The target is a BolA family transcriptional regulator from Betaproteobacteria, possibly a single domain of it: MEIEVILRQRLVDCLNPTELSIVNESHLHAGHVGAAGGAQHFAIRIVSPQFAGIKRMAQHRLVYAAVADLIPHPIHALRIDAKTP

The starting binder is a nanobody: EVQLLESGGGLVQAGDSLRLSCAASGRTSSIAAMGWFRQAPGKEREFVAAIFLIGGSTYYADSVKGRFTISRDNAKNTVYLQMNSLKPEDTAIYYCAALSVDEDDDDDDDSLFDYWGQGTQVTVSS

Structure prediction before any mutation:
């Protein structure tokens, strides 16, 4: 099972999004980012009712909390665009 | 401000069970998630389990899945880690952590969780 599939399942289960887009950005060639051990990069766009009424940085923290066991390995970095419905 | 108080650690034999508790106090109404991390001697702190207080979703590190259960007491602000079938490799200091959604984030800190307890020692002998 690819990490992207695990990441999607975790975000759906924890945050109940109405919209979720995950783009794997790990295809950047030749380790320009410190990718020792094959660590991966993802861009996430997520719309969730659980983001309502909280600050933008707290919205990002909820995303990170949902996948805390996957950081920093195998996921090196996330780029997050979090929005309310 | 949130304060976290862990309890329930101790010395047990392999195969035994132990239950850790984490009581939260202070501005607890803004806590959105709580979790457990552990750090063994000479190793980095690692994630163990988390619970999202809205919806009640839980998830676990692979190394503890099926053996540990995180739960919340509806009498409030207390989270438990039930640890069954303990192994010597579970020996660590266990830390409770909490994520608050009401925190002012002007410093843009990289911390995943805002608040941490002091830790409780769990030692599993063979």
């Amino acid at each position: 099972m690819e990490i992207e599939v695990i990441l999607r399942q975790r975000l759906v289960d924890c945050l109940n999004p109405t919209e979720l887009s995950i783009v794997n950005e790990s295809h950047l060639h030749a380790g320009h980012v410190g990718a020792a051990g094959g660590a991966q990069h993802f861009a996430i766009r997520i719309v969730s009712p659980q983001f309502a009424g909280i600050k933008r940085m707290a919205q990002h923290r909820l995303v990170y909390a949902a996948v805390a066991d996957l950081i920093p390995h195998p996921i090196h970095a996330l780029r997050i665009d979090a929005k309310t419905p | 401000e949130v304060q976290l108080l862990e309890s329930g650690g101790g010395l047990v034999q392999a195969g035994d069970s132990l239950r850790l508790s984490c009581a939260a106090s202070g501005r607890t109404s803004s806590i959105a998630a709580m979790g457990w991390f552990r750090q063994a001697p000479g190793k980095e702190r690692e994630f163990v389990a988390a619970i999202f207080l809205i919806g009640g979703s839980t998830y676990y590190a692979d190394s503890v899945k099926g053996r540990f259960t995180i739960s919340r007491d509806n009498a409030k602000n207390t989270v438990y880690l039930q640890m069954n079938s303990l192994k010597p490799e579970d020996t660590a200091i266990y830390y409770c952590a909490a994520l608050s959604v009401d925190e002012d984030d002007d410093d843009d800190d990289d911390s995943l969780f805002d608040y941490w307890g002091q830790g409780t020692q769990v030692t599993v002998s063979s």

The site is mostly helical. Target L62, Y64, A65, A66 and A68 form a largely nonpolar surface together with C14 and L15, with the charged K55, R61 and D69 nearby. The binder meets it with framework F47, with F52, S57 and Y59 of CDR2, and with a long, acidic CDR3. Residues are numbered sequentially along each chain, not by an antibody scheme.

Every structure and effect described here is a computer prediction, not a measurement. Each trial is compared with the baseline, meaning the best design up to that point.

Trial 1 makes two CDR3 swaps, L99Q and S111D. Binder L99 rests against target R61 and L62, while S111 has no steady contact. The pair is predicted to be damaging, and the variant has no reliable binding pose. A polar amide may suit the surface around L62 poorly, but the added charge at 111 could also be responsible.

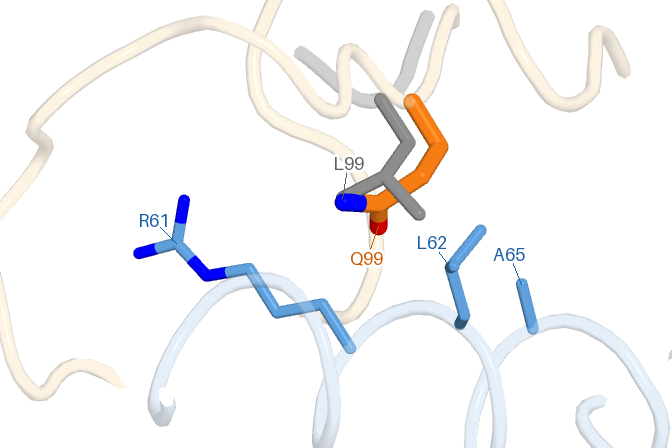
Binder L99Q near target R61, L62 and A65, with the old side chain gray, the new one orange and target residues blue, as in all close-ups. Here and below, any dashes link polar atoms that lie close in one sampled model; a bond that most other predictions lack is treated as absent in the text.

Trial 2 tests L112M in CDR3, where the leucine lies against target Y64 and A68. The swap is tolerated in the calculation, and the baseline stays. Methionine keeps the contact with Y64 but loses A68, which suggests some latitude in the shape of a hydrophobic side chain here.

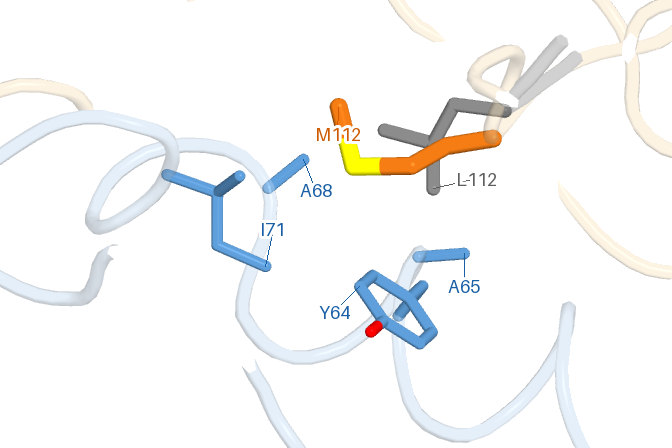
Binder L112M with target Y64, A65, A68 and I71.

Trial 3 combines S57N and D114E. Binder S57 hydrogen bonds to the backbone of target D13 and touches C14, and binder D114 forms a salt bridge with target R61. The variant ranks lower and cannot be placed with confidence. Both swaps lengthen a side chain that makes a polar contact, so either could upset the geometry.

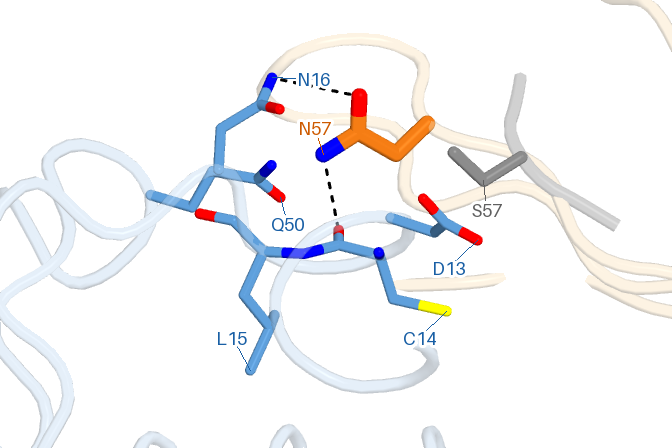
Binder S57N with target D13, C14, L15, N16 and Q50.

Trial 4 pairs L112F with D114N, changing the leucine on target Y64 and A68 and the aspartate that pairs with target R61. The result is expected to be a stronger binder and becomes the baseline. F112 keeps both contacts and also reaches target I71, while N114 has no steady partner. Elsewhere, binder Y59 gains a hydrogen bond to the backbone of target A68, and the backbone of binder S111 gains one to R61. The larger ring plausibly covers the nonpolar patch better, although neither swap is tested alone.

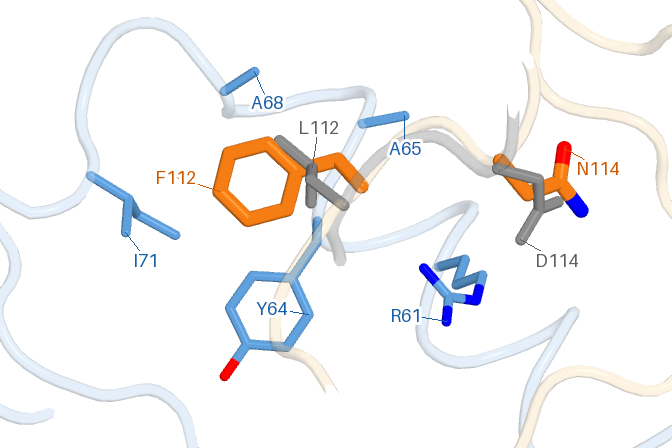
Binder L112F and D114N with target R61, Y64, A65, A68 and I71.

Trial 5 introduces L99I and D104E. Binder L99 touches target R61 and L62, and binder D104 lies against target K55 in a salt bridge. The calculation disfavors the pair. I99 retains only R61, and E104 has no steady contact. Binder V101 also loses L62, and Y59 loses its bond to A68. Isoleucine branches closer to the backbone than leucine and may shift the loop off L62, though the longer acid could contribute.

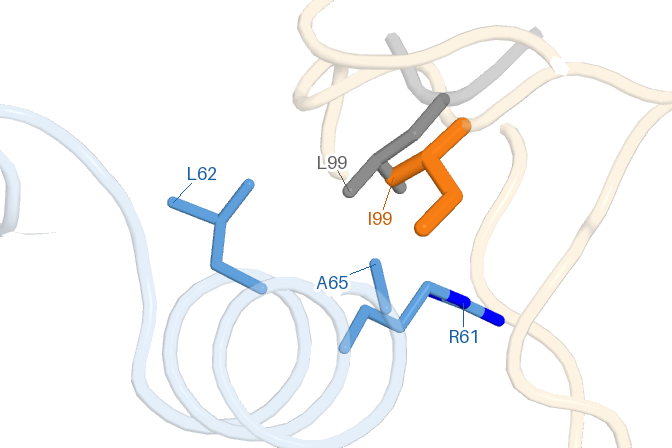
Binder L99I with target R61, L62 and A65.

In trial 6 the swaps are V101F and D105Y. Binder V101 sits among target I54, A58 and L62, and in this baseline binder D105 forms a salt bridge with R61. The design ranks lower, with no dependable pose. A phenyl ring may be too large for the space valine occupies, but this trial cannot separate that from the change at 105.

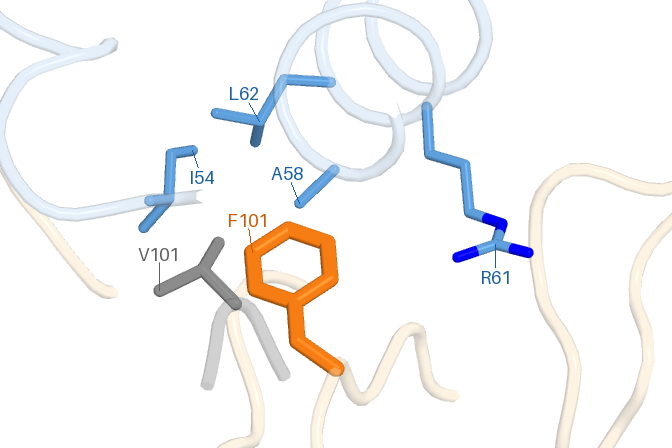
Binder V101F with target I54, A58, R61 and L62.

Trial 7 brings together Y59R and D109M. Binder Y59 contacts target R10, C14, A66 and D69 and hydrogen bonds to the backbone of A65 and A68, whereas binder D109 only grazes R61. This variant is expected to be a much weaker binder, and its placement is uncertain. The tyrosine is the likelier cause, since arginine would give up the ring and hydroxyl and bring positive charge near target R10. The effect of D109M remains unresolved.

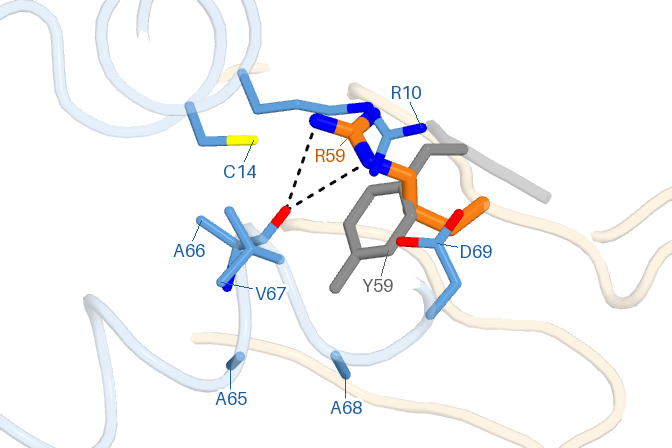
Binder Y59R with target R10, C14, A65, A66, V67, A68 and D69.

Trial 8 applies F112L and F113Y. Binder F112 covers target Y64, A68 and I71, and binder F113 rests on A65. The combination is predicted to be damaging and yields no trustworthy pose. Returning to leucine may forfeit the reach to I71, and the new hydroxyl at 113 may be hard to accommodate near a nonpolar surface.

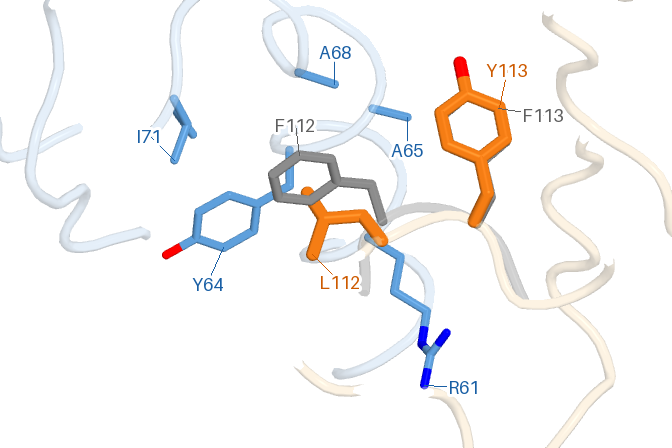
Binder F112L and F113Y with target R61, Y64, A65, A68 and I71.

Trial 9 makes the single swap E103S, at a CDR3 position with no steady target contact. It ranks level with the baseline and is not carried forward. The serine just brushes target K55, and the glutamate's charge appears to contribute little.

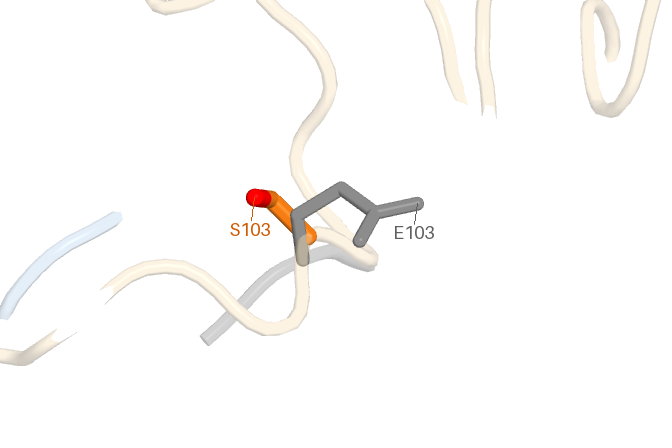
Binder E103S, with no target residue close enough to be drawn.

Trial 10 tests F113D, replacing the ring that rests on target A65. The calculation strongly disfavors it and finds no convincing pose. Because the swap stands alone, the loss belongs to this position. Aspartate probably puts a charge where nonpolar packing is needed, and the ring may also help support the shape of CDR3.

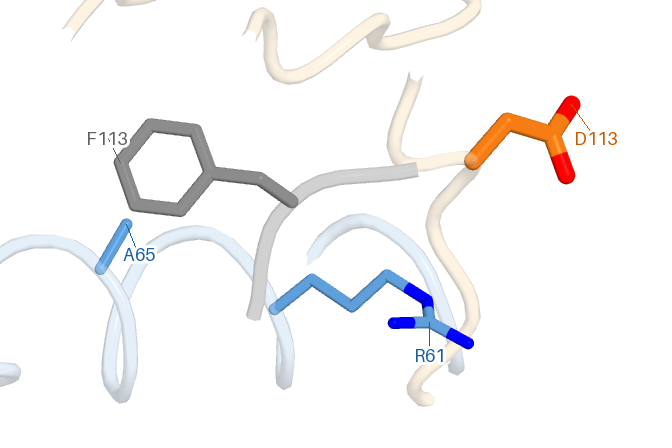
Binder F113D laid onto the earlier design's pose, with target R61 and A65.

Trial 11 combines A32W in CDR1 with E103Q. Binder A32 lightly touches target L62, and E103 has no steady partner. The variant ranks far lower and does not settle into a reliable pose. Since removing the charge at 103 is tolerated in trial 9, suspicion falls on the tryptophan, which may crowd the area around L62.

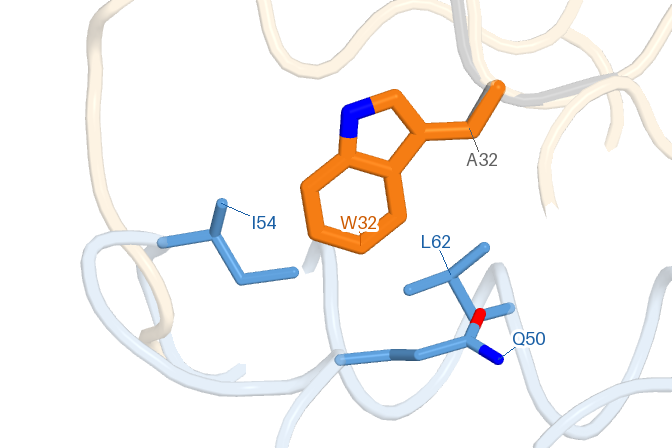
Binder A32W laid onto the earlier design's pose, with target Q50, I54 and L62.

Trial 12 makes S57D alone, at the serine that bonds to the backbone of target D13 and touches C14. It is predicted to be severely damaging, and the pose becomes uncertain. A carboxylate normally cannot donate a hydrogen bond as a hydroxyl can, and it may be repelled by D13. The asparagine variant in trial 3 also ranks lower, albeit with a second swap, so size may matter as well as charge.

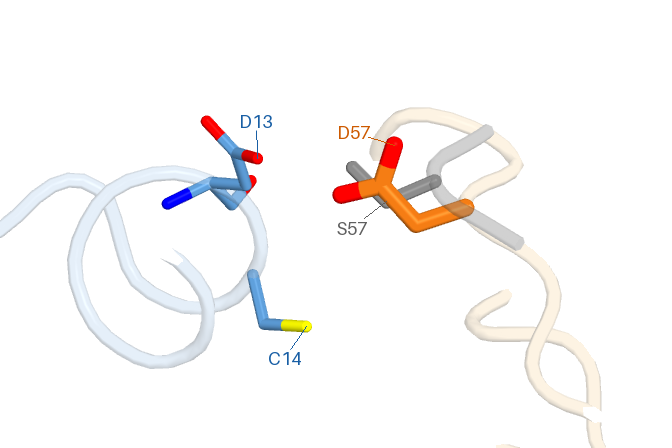
Binder S57D with target D13 and C14.

Trial 13 introduces D104N and D105Y, at the binder aspartates that form salt bridges with target K55 and R61, respectively. The pair is tolerated in the prediction, leaving the baseline unchanged. N104 only skims K55, and Y105 has no steady contact. These salt bridges therefore seem dispensable, which makes V101F the likelier problem in trial 6 and points more tentatively to L99I in trial 5.

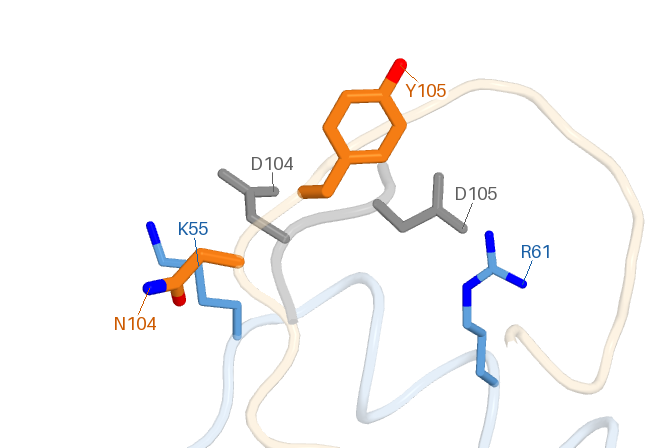
Binder D104N and D105Y with target K55 and R61.

Trial 14 tests A33V in CDR1, where the alanine makes no steady contact with the target. The swap is predicted to be advantageous and joins the baseline. Valine now reaches target A65, which binder F52 and F113 also touch in this series. Its extra methyl groups probably fill a small gap over the helix.

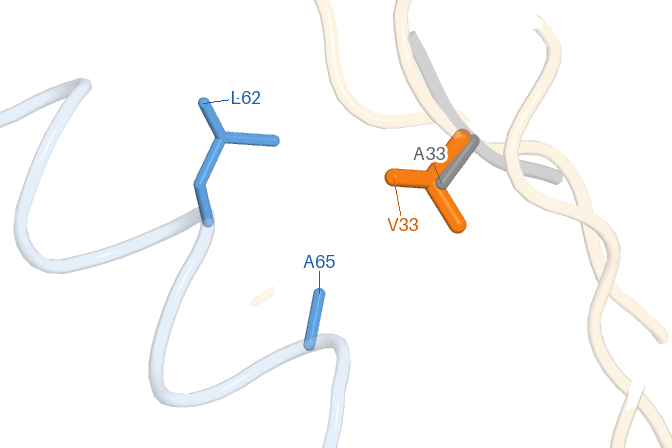
Binder A33V with target L62 and A65.

Trial 15 pairs E103S with D107G. Binder E103 has no steady contact, and D107 only grazes target R61. The design ranks higher, and both swaps are carried forward. S103 still has no steady partner and G107 just brushes target M57, so the contacts do not explain the gain. E103S alone is neutral on an earlier baseline, which hints that the glycine matters, perhaps by freeing the loop or reducing repulsion among its acids.

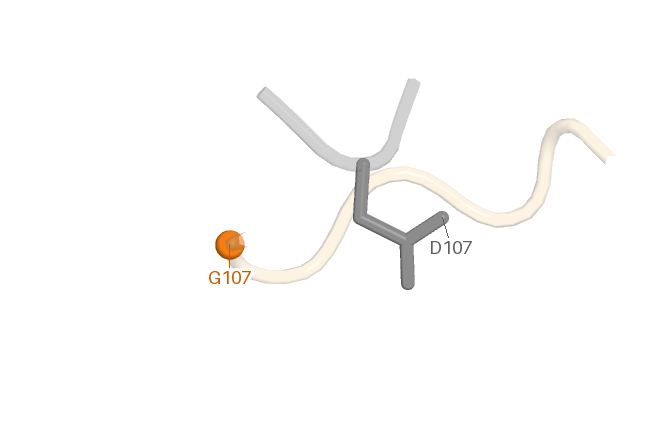
Binder D107G, with the old binder laid onto the new pose and no target residue close enough to be drawn.

Trial 16 makes N114E, at an asparagine that now lightly touches target R61. The variant is expected to be a weaker binder and is not kept. Glutamate likewise only grazes R61 and forms no salt bridge, while binder V101 loses target A58 and L62. The longer, charged side chain may disturb how CDR3 sits, which would also fit the result with glutamate here in trial 3.

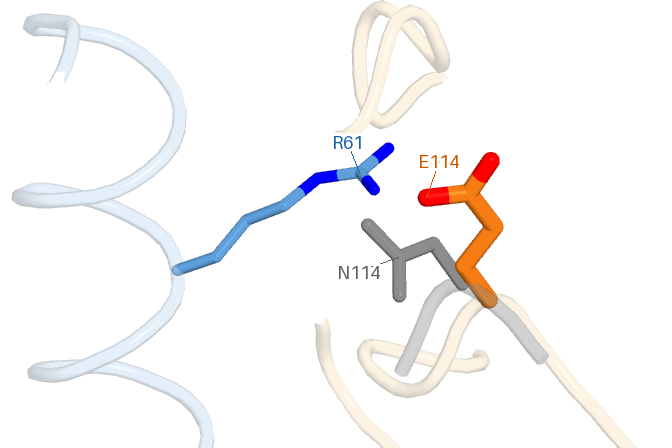
Binder N114E with target R61.

The best design overall comes from trial 15 and carries A33V, E103S, D107G, L112F and D114N. It ranks far higher than the start, though its predicted interface is only moderately confident.

Its sequence is: EVQLLESGGGLVQAGDSLRLSCAASGRTSSIAVMGWFRQAPGKEREFVAAIFLIGGSTYYADSVKGRFTISRDNAKNTVYLQMNSLKPEDTAIYYCAALSVDSDDDGDDDSFFNYWGQGTQVTVSS

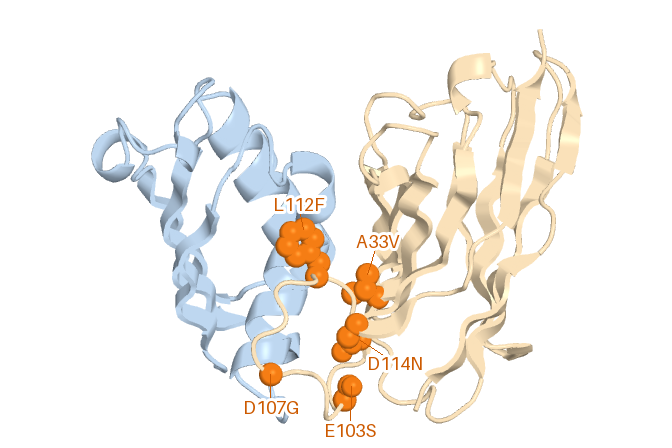
The whole final complex, with the target pale blue, the binder pale orange and the side chains that differ from the start as orange spheres.

For this target, the predictions favor close nonpolar packing along the helical stretch from L62 to A68. On the binder, that means valine at 33 and phenylalanine at 113 over target A65, and phenylalanine at 112 across Y64, A68 and I71. Leucine at 99 and a compact valine at 101 cover target L62, although the evidence for 99, 101 and 112 comes mostly from paired swaps. In CDR2, the predictions favor a small hydroxyl at 57 for the backbone of target D13, and tyrosine at 59 for both packing and backbone hydrogen bonds. Binder F47 and F52 also contact the target at the start and the end, but neither is varied.

Salt bridges to target K55 and R61 appear to matter less, and the best design has neutral residues in place of acids at 103, 107 and 114. The clearest things to avoid, according to the calculation, are aspartate at binder positions 57 and 113 and glutamate at 114. Paired swaps also argue, less firmly, against bulky rings at 32 and 101, glutamine or isoleucine at 99, and arginine at 59.